The target is the cellobiose-specific IIB component of the PTS system from Marinilactibacillus.

Target sequence: MSRKHILLICATGMSTNMLVSKMRKAAEKHKLEVNITAVSANDADARLISEEIDIILLGPQVRYMKSKFLKKVEEKQIEVHVIETKDYGMMNADKILLEVLNGTEKNTDE

Starting binder sequence: SLTKAEQVALLSVMVRESVDLVKNENVPEDGVREVMKVVREFVPIPKSVIKEMGGDPKLVKEAKKLEKESLAEIIEAAKNN

The two are predicted to dock like this:
Amino acid sequence: MSRKHILLICATGMSTNMLVSKMRKAAEKHKLEVNITAVSANDADARLISEEIDIILLGPQVRYMKSKFLKKVEEKQIEVHVIETKDYGMMNADKILLEVLNGTEKNTDE
Amino acid sequence: SLTKAEQVALLSVMVRESVDLVKNENVPEDGVREVMKVVREFVPIPKSVIKEMGGDPKLVKEAKKLEKESLAEIIEAAKNN
Repeated sequence: MSRKHILLICATGMSTNMLVSKMRKAAEKHKLEVNITAVSANDADARLISEEIDIILLGPQVRYMKSKFLKKVEEKQIEVHVIETKDYGMMNADKILLEVLNGTEKNTDE
Repeated sequence: SLTKAEQVALLSVMVRESVDLVKNENVPEDGVREVMKVVREFVPIPKSVIKEMGGDPKLVKEAKKLEKESLAEIIEAAKNN
């Protein structure tokens, strides 16, 4: 059973590091086997080449890039989601994590 | 488990990070509009942050409008504590 890898693409900074830390703690709390990492928008393309990513999470500040990433991963088994601004601002890490993992279970259509 | 004070401080950091994104990334005009929408959804933009938005008169005008509107929302939220 391979662990899912969630890549948060964001403006980067203290808020990103905080959200990743809270999401990792939420994964431990819920006993979910996931890898959670973050990258800046500028470095995202390189990260997608160098690592196997299952889920892209876009921070709200970079949600304008959603169509770019959808096109980039169109022929891959990679989901693209945007974090709601309220959830990001409130650091609702449990909600964000659980919603994205539930979405991956349902989104297997061709 | 953030206190209200910590949450306000975090939202101020997020506003600064959004300004830095616009300054340091090659963000197209429609992307700048989306970033400004997101900033408006966070918190009022401090005047120091407005000055850092690169001196673009159009962006500064938009940021000042968002700061005023976001500040009112923070004041209202503070009344409920």

All structures and outcomes here come from computing and comparing models, not from measurement.

Does I45L/K47L leave the target bound more firmly than the starting design does? Yes, more firmly, by prediction, and this design becomes the baseline. In the binder's second helix, I45 makes no lasting contact, whereas L45 rests against target K86, G89 and M90. Position 47 stays unengaged, so the new packing is the likelier cause, though neither replacement is tested alone.

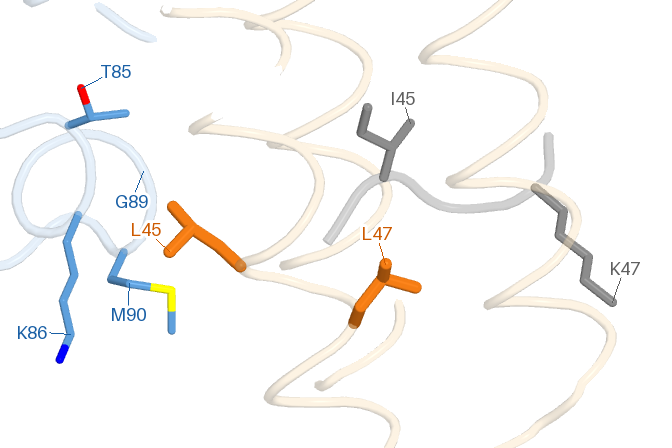
I45L/K47L near target T85, K86, G89 and M90, with the old binder laid onto the new pose (old side chains gray, new orange, target blue). Each close-up shows one of several predicted models, with close polar atoms joined by dashes; the text counts only contacts that most of the models share.

How does E41Q affect recognition of the target? Predicted recognition suffers, so E41 stays. This second-helix glutamate forms a salt bridge with target R63 and a hydrogen bond with target T85. Glutamine keeps the hydrogen bond but loses the bridge, and binder V38 loses contact with target Q61 and R63. The negative charge appears to matter.

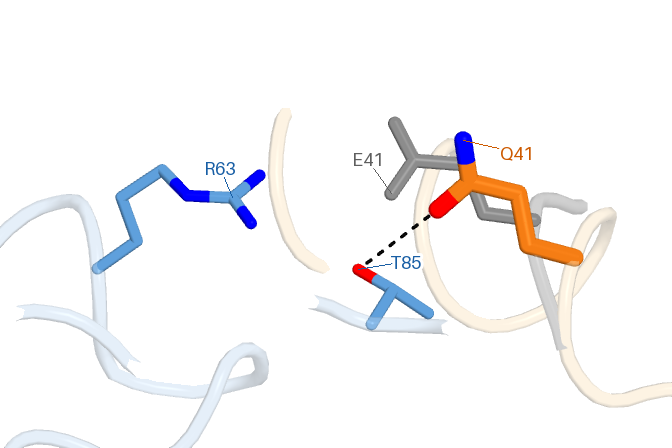
E41Q beside target R63 and T85.

Suppose E17M/E41N were introduced: what would happen to binding? It is predicted to weaken greatly, and the baseline stands. E17, in the binder's first helix, hydrogen-bonds to the backbone of target M14 and S15 and to the S15 side chain. Methionine cannot match those bonds, and asparagine at 41 lacks the charge for a salt bridge. Either loss could matter, but this design cannot be placed reliably on the target.

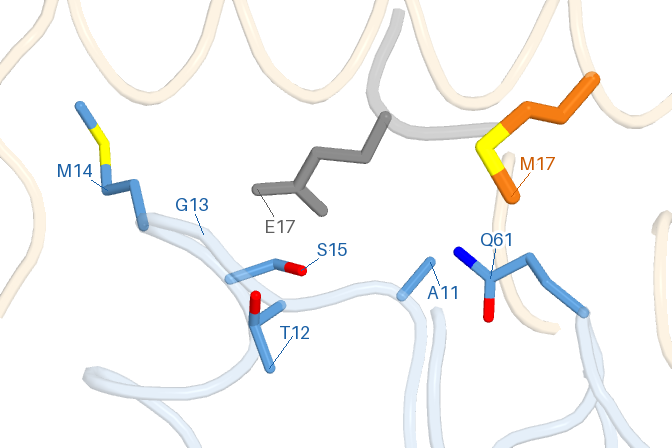
E17M laid onto the earlier design's pose, with target A11, T12, G13, M14, S15 and Q61.

Is the target held more tightly with E25V/E52Q? Yes, much more tightly in the model, making this the new baseline. Binder loop residue E25 lies against target N42, while V25 only grazes target N42 and Y64. Position 52 stays out of contact, and binder E17 gains packing against target T12. Shedding negative charge may help, but these small contact changes do not explain so large a gain.

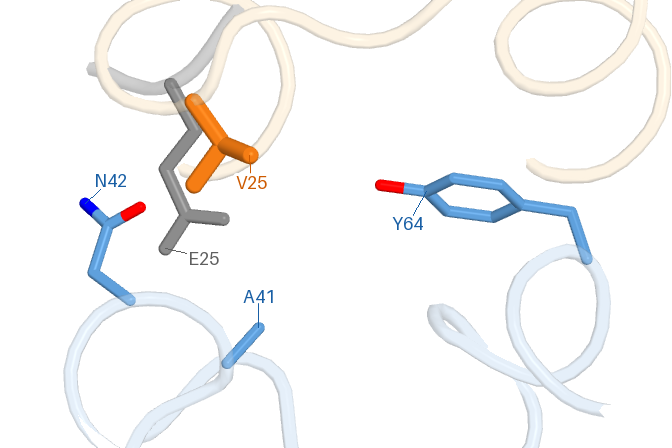
E25V with target A41, N42 and Y64.

What does E17D/D20E do to recognition? Computed recognition looks essentially the same, and neither replacement is kept. The shorter D17 retains both hydrogen bonds to target S15 but loses the one to the target M14 backbone, along with packing on T12. Binder position 20 remains unengaged. New contacts from binder L10, V13 and M14 may compensate.

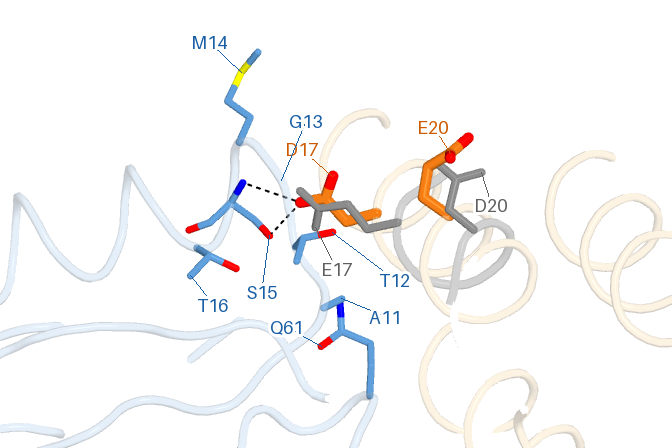
D20E and E17D with target A11, T12, G13, M14, S15, T16 and Q61.

If the binder carried P28A/L45Y, how would binding respond? It is expected to weaken sharply, so the baseline holds. The binder's loop proline leans on target Y64, a contact alanine loses. Tyrosine at 45 keeps target K86 but gives up G89 and M90, perhaps because its ring fits poorly. Two separate patches lose packing, and their shares of the damage cannot be separated.

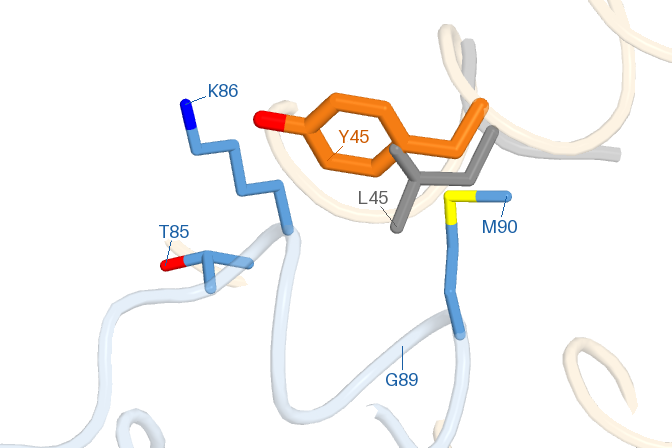
L45Y with target T85, K86, G89 and M90.

Would P46Q give a firmer hold than the baseline? Yes, a firmer hold is predicted, and the replacement is carried forward. Neither residue makes lasting contact with the target, but proline strains a helix, so removing it may let the second helix settle differently. Binder Q7 gains a hydrogen bond to the target G89 backbone and contact with M90, and binder L10 reaches target M18. In exchange, binder L45 leaves target G89 and M90, and binder E17 leaves target G13.

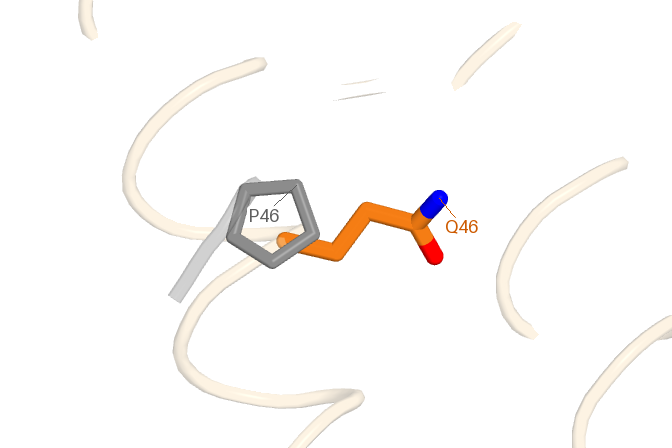
P46Q, with no target residue close enough to be drawn.

How well does the binder recognise the target after V13K? About as well as before, by prediction, and V13 remains. This first-helix valine touches target M14, whereas lysine finds no steady partner. Binder L10 also loses target M18, and binder K37 comes near the similarly charged target R63. These changes look unfavorable yet cost little, suggesting that the valine contact is dispensable.

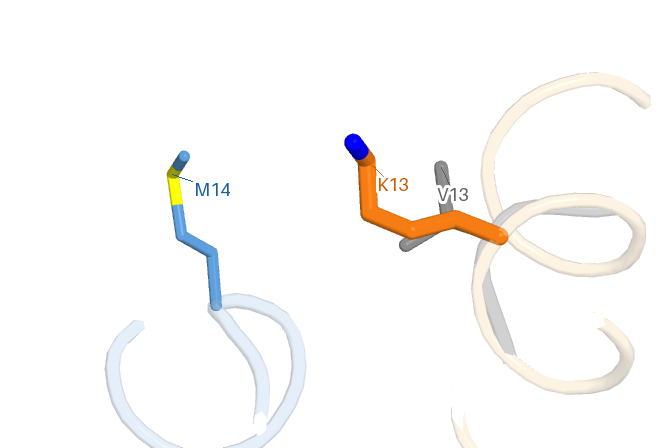
V13K beside target M14.

Suppose the design took V13P/L45A: what would become of binding? It is predicted to weaken, and the pair is dropped. P13 still touches target M14, while A45 trades target K86 for M90. Despite some new contacts elsewhere, binder Q7 and L11 lose their grip on the target's G89–M90 patch. Proline may distort the first helix, or alanine may be too small at 45.

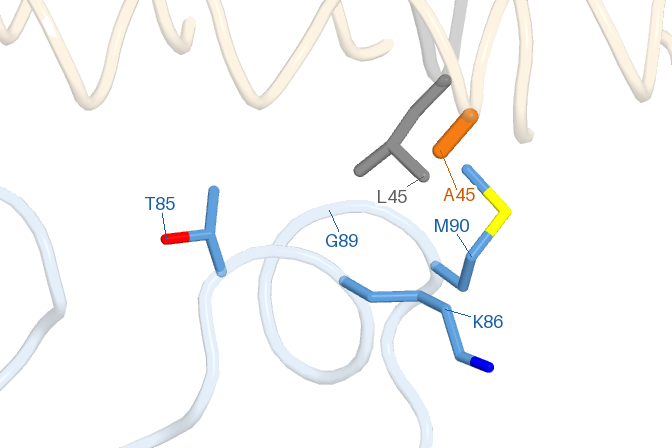
L45A with target T85, K86, G89 and M90.

Does G31V/F42G leave the target more firmly bound? No, far less firmly in the model, so the baseline is unchanged. F42, in the binder's second helix, spans target P60, Q61, T85, Y88 and G89, whereas glycine merely brushes T85. V31 packs against target Y64 more fully than G31 does. Losing the broad aromatic surface is the likeliest cause, though the pairing leaves that unproven.

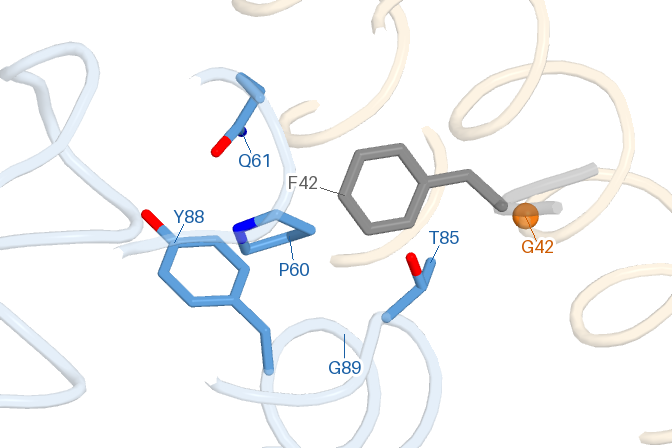
F42G with target P60, Q61, T85, Y88 and G89.

What effect does L11N/M14Q have on recognition? Modelled recognition is essentially unchanged, and the pair is not adopted. In the binder's first helix, N11 swaps packing on target G89 for a hydrogen bond to its backbone. Q14 keeps target S15 and Y88, loses G89, and bonds to the Y88 backbone. The new hydrogen bonds may roughly repay the lost nonpolar contact.

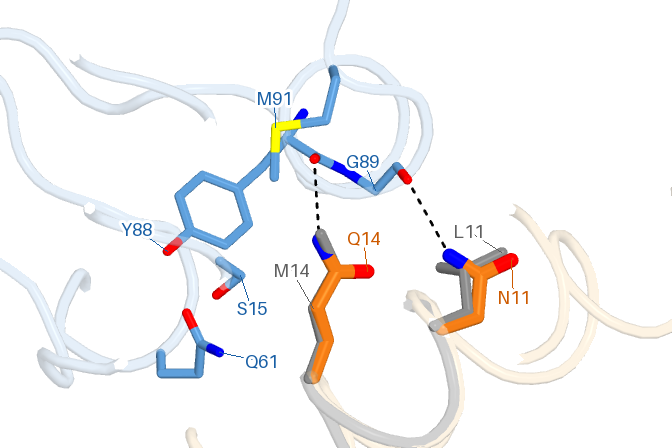
L11N/M14Q with target S15, Q61, Y88, G89 and M91.

What would happen to binding with M14Q/L45I? Probably little change at all, the prediction suggests, and the baseline stays. Binder Q14 again bonds to the target Y88 backbone, while I45 touches target T85 and M90 as well as K86. Binder F42 loses target P60. In this setting, isoleucine seems a workable alternative to leucine.

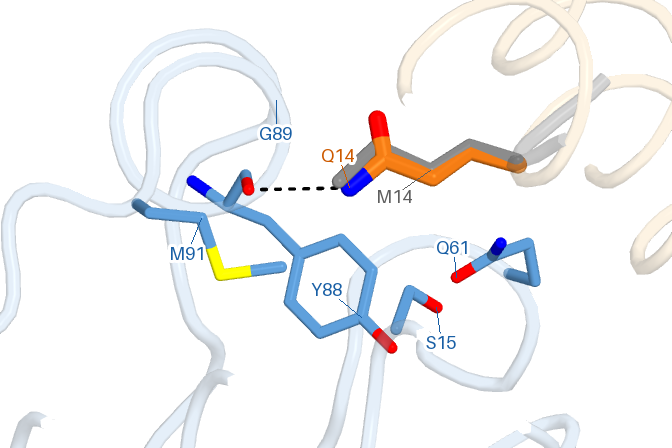
M14Q with target S15, Q61, Y88, G89 and M91.

Is the grip on the target tighter with S1D/S18Q? No, it is predicted to loosen, and both serines stay. At the binder's tip, D1 loses a faint contact with target K22. In the first helix, the longer Q18 presses on target Q61, which S18 only skims, while binder V38 and F42 both lose Q61. The glutamine may be crowding out more useful partners.

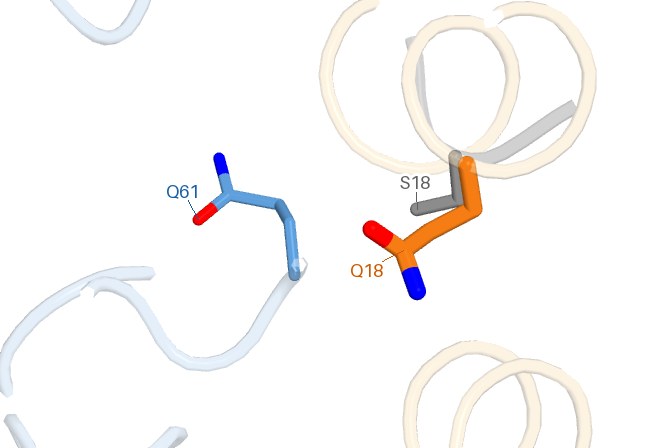
S18Q beside target Q61.

How does recognition respond to V13I/V35I? It suffers in the prediction, so both valines remain. Binder position 13 still touches target M14, and position 35, in the second helix, still touches target Y64. Each side chain grows by one carbon, which might spoil a snug fit, but the contacts do not explain the decline.

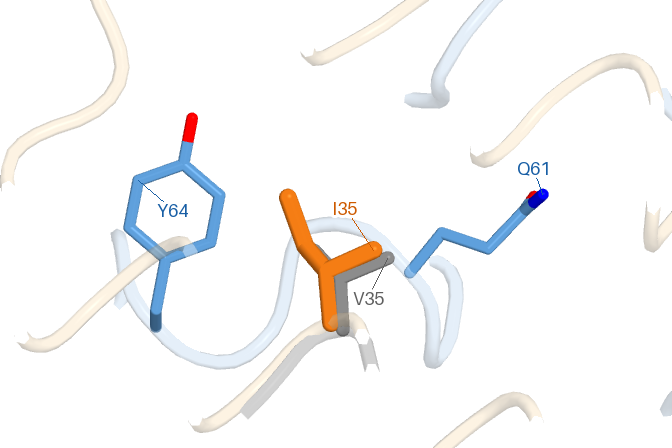
V35I with target Q61 and Y64.

Imagine introducing V35F/K37L: how would binding fare? It is expected to weaken, and the design is set aside. F35 reaches target Q61 as well as Y64, but binder L21 loses target Q61 and V62, and binder F42 loses target P60. L37, like K37, hardly meets target R63. The ring plausibly displaces its neighbours, consistent with limited room at 35.

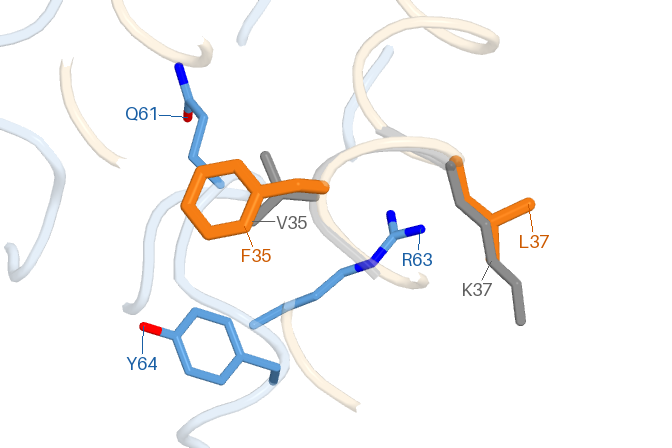
V35F/K37L with target Q61, R63 and Y64.

Does V27Y/F42R hold the target more firmly than the baseline? No, far less firmly by prediction, and it is not kept. Binder loop residue V27 normally rests on target Y64, where tyrosine would add bulk. Arginine would bring a charge into the largely uncharged patch covered by binder F42. No dependable arrangement emerges for this design, so both explanations remain inferences.

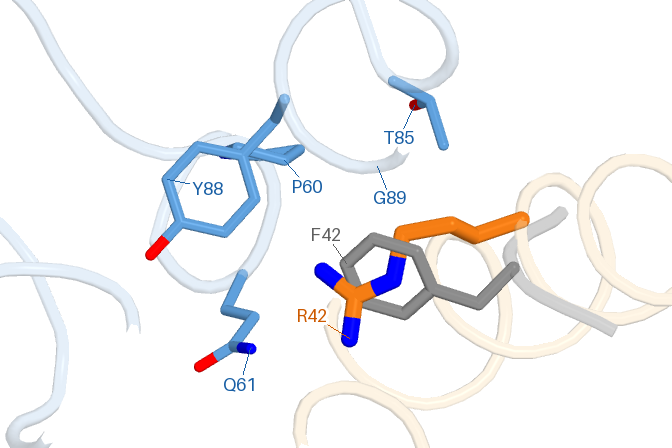
F42R with target P60, Q61, T85, Y88 and G89.

The best design overall carries E25V/I45L/P46Q/K47L/E52Q. It is predicted to bind far better than the start, with a confidently modelled interface.

Final binder sequence: SLTKAEQVALLSVMVRESVDLVKNVNVPEDGVREVMKVVREFVPLQLSVIKQMGGDPKLVKEAKKLEKESLAEIIEAAKNN

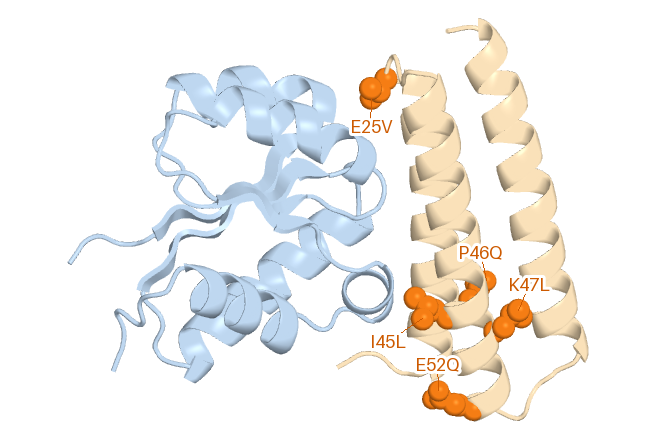
The whole final complex, with the target pale blue, the binder pale orange and side chains that differ from the start as orange spheres.

Against this target, the predictions favor nonpolar packing flanked by two acidic anchors. Binder F42 supplies a broad aromatic face across target P60, Q61, T85, Y88 and G89, supported by binder L21 and V38. Compact binder residues V27, P28 and V35 surround target Y64. An acid at binder position 17 hydrogen-bonds to target S15, while binder E41, joined by E34, pairs with target R63. Leucine or isoleucine suits binder position 45, and positions 11 and 14 tolerate amides that reach the target backbone.

The predictions also favor glutamine over proline at binder position 46 and, as a pair, neutral residues at 25 and 52. They disfavor neutralising E41. With less certainty, because these replacements come in pairs, they also disfavor removing the ring at 42, making 17 nonpolar, enlarging 18 or 35, disturbing 27 or 28, placing proline at 13, and making 45 very small or aromatic.